# Side-chain replacements in a minibinder against a bifunctional nuclease family protein

The target was a bifunctional nuclease family protein from an Anaerolineae bacterium.

Target sequence: MNEMTVEGILISMMSEHRILLLKEVAGDRHLPIWIGQYEADAIVIGLRNTAVPRPLTHDLLANVLADLGATVSHIEVHTLEHDTFYSYIVLRVADELLRADARPSDAIALAVRINAPIFVSDAVLERAGITVDADLSDEEDGALSAFRDFVNTMNLDDLTLP

Starting binder: GMEELLRILLRYLEENGVFEEKDDEEIKAKALALFKKALREYYGEEEVERLFSPGPQGPLPSPEALAFYFSEEEVEEIAEILKDLVKRARQ

This is the structural model for those sequences.
């Protein structure tokens, strides 16, 4: 198991999907997890510790677990099967460990609210982990920079506007 | 190329009245939404489907898909560029 942090949420320019990007604490690998916008919003609210007047779903989950005498030990993203990541919320109840099946987005939305550690298995990182290097980052920055330069230097008279 | 993408975008901006919009935040929101639409038209349905498979909670379909994902700061920067484009095209 490899400890991970939430690096951030990336926004698709062509769909409503988001990327939850996890970064290895003791290494250079990242795990991109494709999630929906609502799942991403729940994680962002937890990351920012946004004050809300009523508990949201993952706040309620944390409260119910605590009221039942459970503490969250950690999160495990343990398996990739049929292009789906599987995770556990690992609970401690009366000195026993229990593993509750959860979508990664829900497990992590809980984890960021209560500061639970997040782990990813070696098998998952070997199959789906990536190294985001400076060249890939530069290419994305270069494309955005090139778009800005083209728009700023473009002569609109040369384009046919209706 | 980039010129073709911008021609598609400018057509959408005109068709949706964005050049008549006076509120900067509305210009940014509308232009960003139409930019996404222009990108989908430019690349085509088959390419979009290949890059953005259904079924969340899974891996990227390919590393190349990452090129179409941006931080919140980068999306705001794109929105500013689009607003400036709209204002320049008005003149």
């Amino acid at each position: 198991m490899n400890e991970m942090t939430v690096e951030g949420i990336l926004i698709s320019m062509m769909s409503e999907h988001r990327i939850l990007l996890l970064k290895e604490v003791a290494g250079d690998r990242h795990l991109p997890i494709w999630i929906g916008q609502y799942e991403a919003d729940a994680i962002v609210i937890g990351l920012r510790n946004t004050a809300v007047p009523r508990p949201l779903t993952h706040d309620l989950l944390a409260n119910v677990l605590a009221d039942l005498g459970a503490t969250v030990s950690h999160i495990e993203v343990h398996t990739l099967e049929h292009d789906t990541f599987y995770s556990y919320i690992v609970l401690r109840v009366a000195d026993e460990l229990l593993r509750a099946d959860a979508r990664p987005s829900d497990a992590i939305a809980l984890a960021v609210r209560i500061n639970a550690p997040i782990f990813v298995s070696d098998a998952v990182l070997e199959r789906a982990g990536i190294t985001v290097d400076a060249d890939l980052s530069d290419e994305e920055d270069g494309a955005l920079s090139a778009f800005r330069d083209f728009v700023n230097t473009m002569n609109l008279d040369d384009l046919t506007l209706p | 190329g980039m010129e073709e993408l911008l021609r598609i975008l400018l057509r959408y901006l005109e068709e949706n009245g964005v050049f008549e919009e006076k509120d900067d935040e509305e210009i940014k929101a509308k232009a960003l939404a139409l930019f996404k639409k222009a990108l989908r038209e430019y690349y085509g349905e088959e390419e979009v489907e290949r890059l953005f498979s259904p079924g969340p909670q899974g891996p990227l379909p390919s590393p190349e898909a990452l090129a179409f994902y941006f931080s919140e700061e980068e999306v705001e920067e794109i929105a500013e560029i689009l607003k400036d484009l709209v204002k320049r095209a008005r003149q």

All structures and outcomes here were computed, and none has been tested experimentally.

## Outer helices and central loop

The first variant changed binder leucine 10 to isoleucine and arginine 88 to methionine. Leu10 had touched target Leu161, while Arg88 had touched target Leu156 and hydrogen-bonded to the backbone of Val151 and Met154. The predicted effect was neutral, and the starting design remained the template, the best design so far. Only the Leu156 contact survived, suggesting that the others were dispensable.

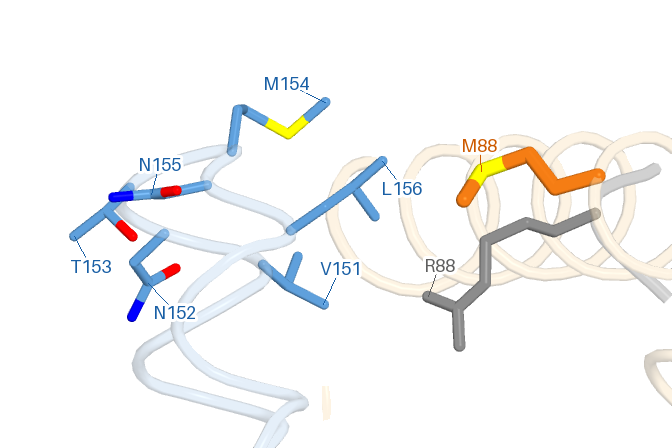
Arginine 88 to methionine near target Val151, Met154 and Leu156, with the old side chain gray, the new orange and target residues blue. Throughout, dashed lines are the polar contacts of just the one model drawn; the text follows the consensus of the predictions, so the two can differ.

In the binder's central loop, proline 59, which lay against target Leu80, Asp83 and Phe85, was changed to lysine. This variant was a better predicted binder and became the template. Lys59 still touched Asp83 and formed a backbone hydrogen bond with target Trp34. Proline lacks an amide hydrogen and restricts the chain, so its removal may have eased pairing with the target's strands.

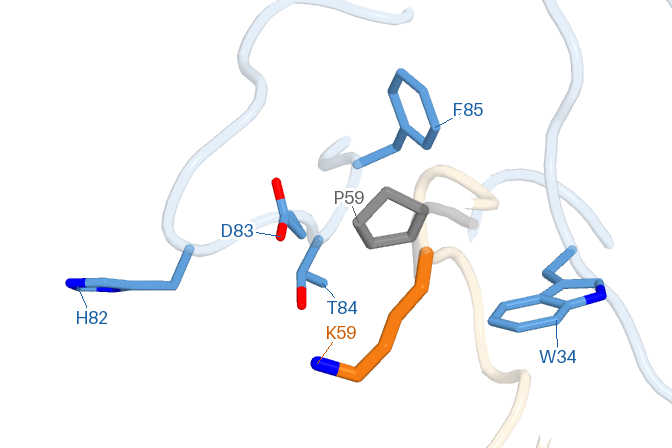
Proline 59 to lysine near target Trp34, Asp83 and Phe85, with the old binder overlaid on the new pose.

Binder glutamine 57, hydrogen-bonded to target Glu39 and Arg103, was changed to glutamate. Predicted binding was essentially unchanged, and the template stayed. Glu57 touched target Ile35 and Arg103 and hydrogen-bonded to Ser105 and the Gly36 backbone, but repulsion from Glu39 may have offset these gains.

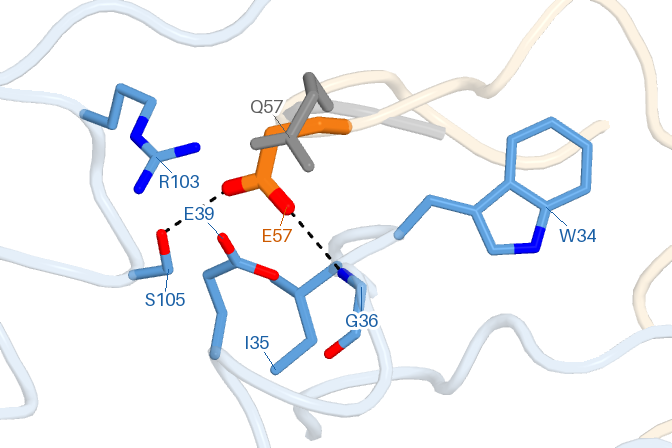
Glutamine 57 to glutamate near target Gly36, Glu39, Arg103 and Ser105.

In helix 5, binder isoleucine 78, which rested on target Met13, was changed to lysine. The replacement was predicted to weaken binding and was dropped. Lys78 touched target Leu144 instead, and its charge probably suited this nonpolar patch poorly.

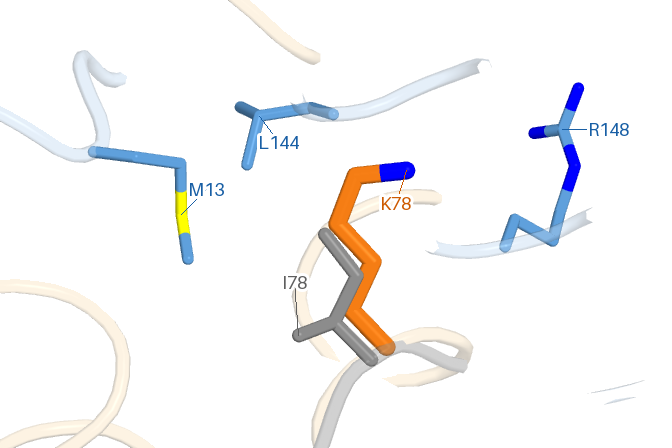
Isoleucine 78 to lysine near target Met13, Leu144 and Arg148.

The next variant changed binder arginine 7 to glutamate, serine 53 to proline and glutamate 74 to glutamine. Arg7 and Ser53 had no stable contacts, and Glu74 lay near the like-charged target Glu140. The combination was computed to be favorable and became the template. Pro53 met target Trp34, Gln74 met Leu144, and Glu7 stayed clear of the target. Relieved repulsion and a stiffer loop were plausible causes, though neither was isolated.

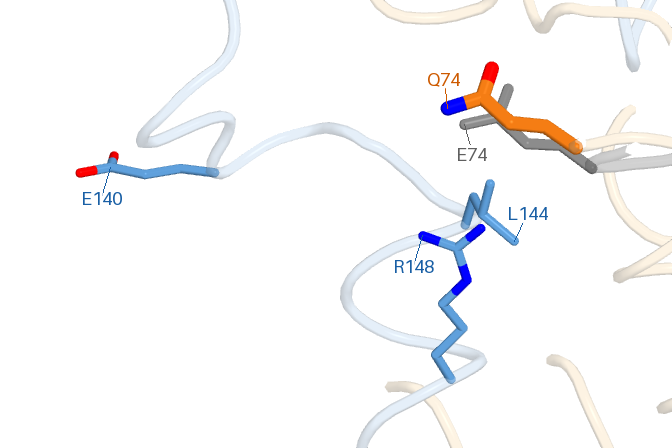
Glutamate 74 to glutamine near target Glu140, Leu144 and Arg148.

## The segments around helix 4

Binder leucine 39 to isoleucine, leucine 60 to glycine and serine 71 to alanine were combined. Leu39 had touched target Met13 and Met14, and Ser71 had grazed Ile9 and Leu10. Leu60 had nestled against target Leu80, Phe85 and Ala128, pairing its backbone with Asp83. By the model, the variant was far less likely to bind, and it was discarded. Ile39 and Ala71 kept their contacts, whereas Gly60 made only a backbone hydrogen bond with target Pro32. Losing the leucine's hydrophobic packing was the likeliest cause, though it was not tested alone.

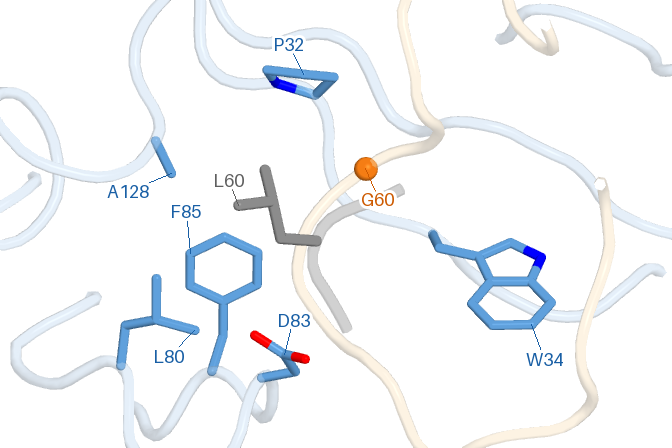
Leucine 60 to glycine near target Pro32, Leu80, Phe85 and Ala128.

Binder phenylalanine 68 to tyrosine was paired with glutamate 77 to asparagine. Phe68 had touched target Met14 and paired its backbone with Met13, and Glu77 had formed a salt bridge with target Arg148. The predicted effect was negligible, so neither was kept. Tyr68 retained only the Met14 contact and Asn77 had no steady partner, implying that the salt bridge was not essential.

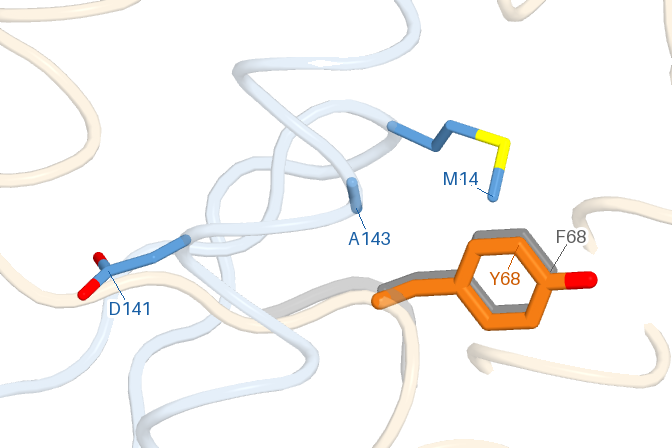
Phenylalanine 68 to tyrosine near target Met14, Asp141 and Ala143.

Phenylalanine 68 to tyrosine recurred with leucine 51 to phenylalanine and serine 71 to phenylalanine. Binder Leu51 had brushed target Met14 and Trp34, and Ser71 had brushed Ile9 and Leu10. This poorer predicted binder was rejected. Phe51 skimmed Trp34, Tyr68 again lost its backbone bond, and Phe71 reached target Phe147. The pose shifted and helix 1 lost contacts with target Phe150 and Met154, perhaps to accommodate the added rings.

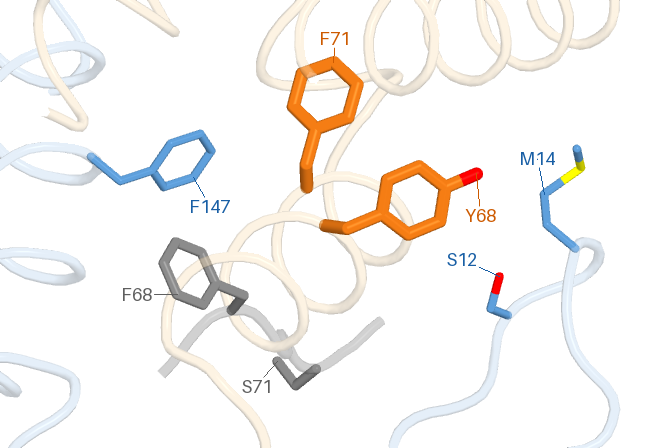
Phenylalanine 68 to tyrosine and serine 71 to phenylalanine near target Ser12, Met14 and Phe147, with the old binder overlaid on the new pose.

Binder glutamine 57 was changed to lysine and serine 71 to isoleucine. Gln57 had only lightly touched target Trp34, Gly36, Glu39 and Arg103 in this template, as Ser71 had Ile9 and Leu10. The variant was about as likely to bind, by the model, and was not adopted. Lys57 lay against target Ile35 and Gly36 without bridging to Glu39, and Ile71 remained marginal, so neither appeared to add much.

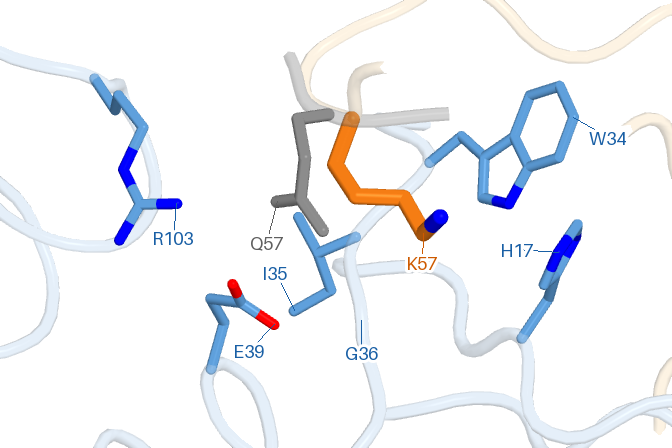
Glutamine 57 to lysine near target Ile35, Gly36, Glu39 and Arg103.

## Helical faces and aromatic contacts

Binder leucine 6, on target Phe150 and Met154, was changed to phenylalanine, and leucine 82, on target Phe147, to lysine. The predicted effect was strongly negative, and the template was retained. Neither new residue held a contact, the pose moved, and binder Met2 left both target phenylalanines. Extra bulk, a charge in a hydrophobic patch, or both probably disrupted the fit.

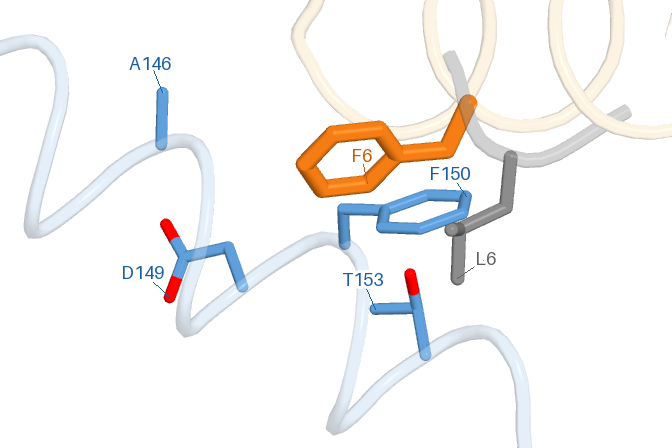
Leucine 6 to phenylalanine near target Ala146, Phe150 and Thr153, with the old binder overlaid on the new pose.

Binder tyrosine 69 to glutamine accompanied glutamate 77 to proline. Tyr69 had spanned target Leu10 to Ser12 and His17 to Ile19 and hydrogen-bonded to Trp34, while Glu77 had paired with Arg148. The pair was computed to be unfavorable and was dropped. Gln69 touched only target Leu10, Ser12 and Ile19, with a hydrogen bond to the Ser12 backbone, and Pro77 had no partner. Since the salt bridge had seemed dispensable, the missing ring or proline's strain on helix 5 was more likely responsible.

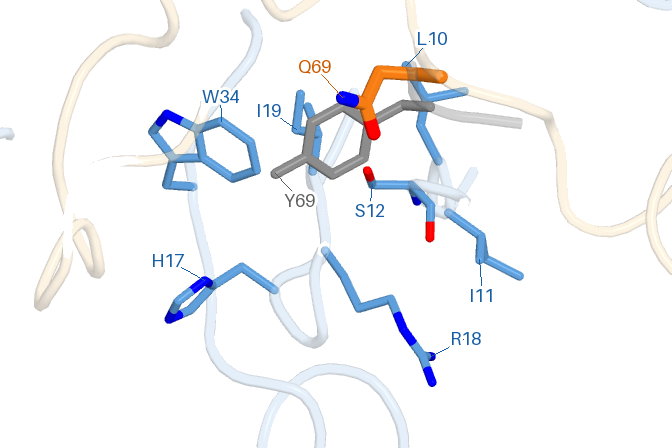
Tyrosine 69 to glutamine near target Leu10, Ser12, Ile19 and Trp34.

Binder proline 53, against target Trp34, was changed to glutamine, and phenylalanine 70 to tryptophan. Phe70 had touched target Met13 and Leu144 and paired its backbone with Ile11. The replacements were predicted to weaken binding and were not kept. Gln53 merely grazed target His17. Trp70 kept its contacts, but binder Ile78 left Met13 and Ile81 left Phe147. A looser loop or crowding by the larger ring could have contributed.

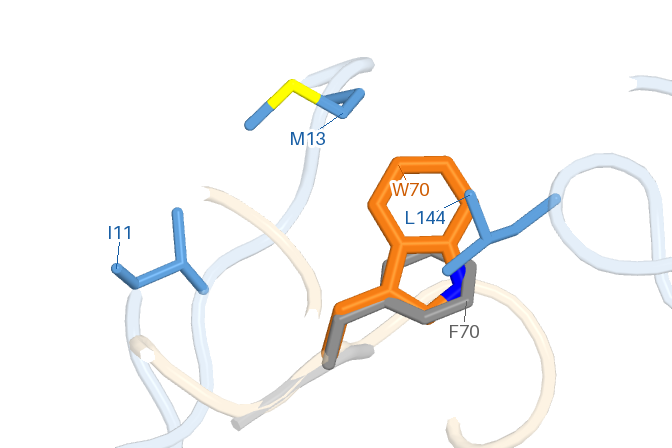
Phenylalanine 70 to tryptophan near target Ile11, Met13 and Leu144.

## The loop and the target's strands

Glutamine 57 to glutamate returned, now with serine 62 to asparagine. Binder Gln57 had made only glancing contacts around target Glu39 and Arg103, and Ser62 had no steady partner. More likely to bind by the model, this variant became the template. Glu57 made its earlier contacts plus a salt bridge with Arg103, despite nearby Glu39, while Asn62 brushed target Trp34. The bridge may have helped, but glutamate alone had been neutral on an earlier template, so credit could not be assigned.

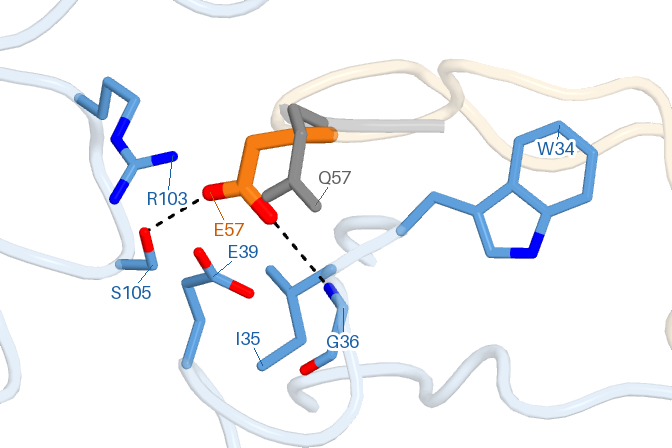
Glutamine 57 to glutamate near target Gly36, Glu39, Arg103 and Ser105.

Binder leucine 60, set among target Leu80, Asp83, Phe85 and Ala128, was changed to methionine. Predicted binding held steady, and leucine stayed. Met60 kept the nonpolar contacts and the backbone bond with Asp83, suggesting that a similarly sized hydrophobic side chain sufficed.

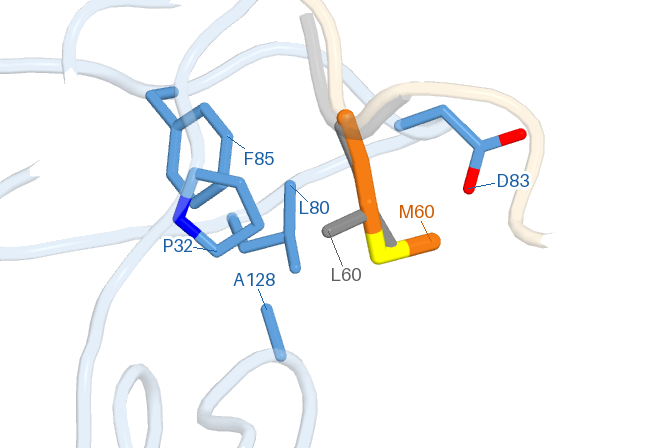
Leucine 60 to methionine near target Leu80, Asp83, Phe85 and Ala128.

Binder lysine 36, on target Met13, was changed to phenylalanine, and tyrosine 69, spread across the target's strands and hydrogen-bonded to Trp34, to leucine. The result was a much poorer predicted binder and was discarded. Phe36 still touched Met13, but Leu69 lost target Ile11, His17, Arg18 and the Trp34 bond. Both variants lacking Tyr69 thus pointed to its ring and hydroxyl, although each carried another replacement.

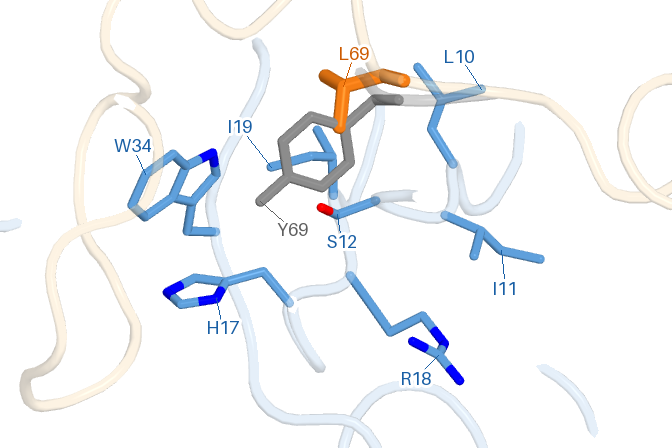
Tyrosine 69 to leucine near target Ile11, His17, Arg18 and Trp34.

Binder lysine 59, touching target Asp83 and backbone-bonded to Trp34, was changed to isoleucine. The predicted effect was negative, so lysine was retained. Ile59 lay against target Leu80, Asp83 and Phe85, as proline had, and its backbone bonded to Asp83 instead of Trp34. An amide hydrogen alone was apparently insufficient: both nonpolar residues may have drawn the loop into a less favorable alignment.

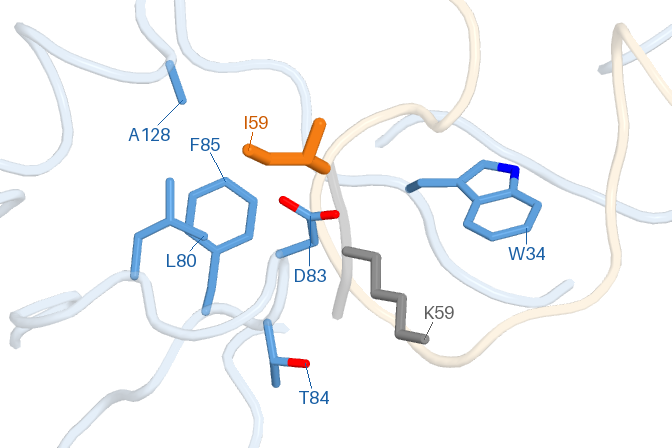
Lysine 59 to isoleucine near target Trp34, Leu80, Asp83 and Phe85.

## Edges of helices 1 and 5

Binder arginine 11, which touched the target's terminal Pro162, was changed to lysine. The replacement was computed to be neutral and was not kept. Lys11 lost the contact, which probably mattered little at the chain's end.

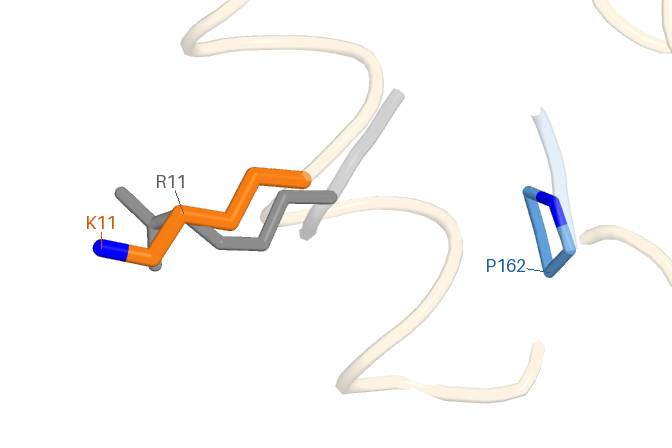
Arginine 11 to lysine near target Pro162.

Binder lysine 83, which had no stable target contact, was changed to leucine. This was predicted to strengthen binding, and the variant became the template. Leu83 also lay away from the target, but binder Lys36 gained a contact with target Met14, a hydrogen bond to the Ser15 backbone and a salt bridge with Glu16. Any link was indirect, and the local contacts did not explain it.

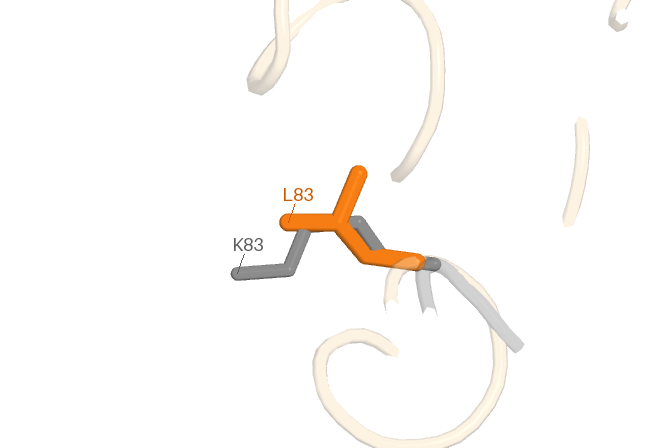
Lysine 83 to leucine, with no target residue close enough to be drawn.

## What the target wants from a binder

That variant was the best overall, a far better predicted binder than the start, with a confidently modelled interface. Its new residues were Glu7, Pro53, Glu57, Lys59, Asn62, Gln74 and Leu83.

Final binder: GMEELLEILLRYLEENGVFEEKDDEEIKAKALALFKKALREYYGEEEVERLFPPGPEGKLPNPEALAFYFSEEQVEEIAEILLDLVKRARQ

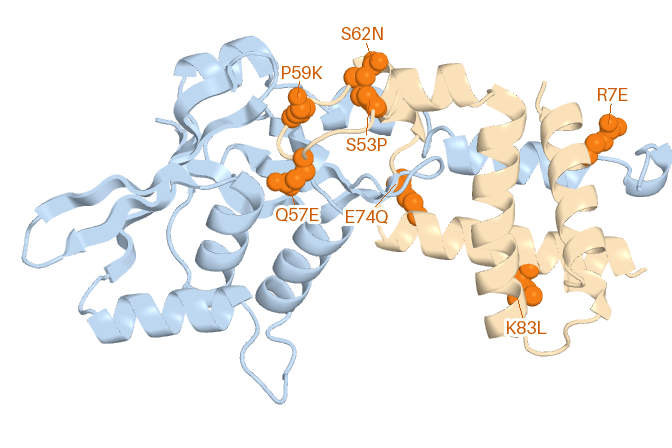
The final complex, with the target pale blue, the binder pale orange and side chains that differ from the start as orange spheres.

The predictions favored a binder loop paired through its backbone with target Trp34, Asp83 and Phe85, carrying lysine at 59 rather than proline or isoleucine, and leucine or methionine at 60. Binder Tyr69 across the target's strands also appeared important. Nonpolar binder Leu6, Ile78 and Leu82 suited the target surface formed by Met13, Leu144, Phe147 and Phe150. With less certainty, the predictions supported binder Glu57 beside target Arg103, a neutral residue at 74 near target Glu140, and proline at 53.

They argued against shrinking binder positions 60 or 69, placing lysine at 78 or 82, and adding aromatic bulk at 6, 70 or 71, although most of these changes were tested only in combination.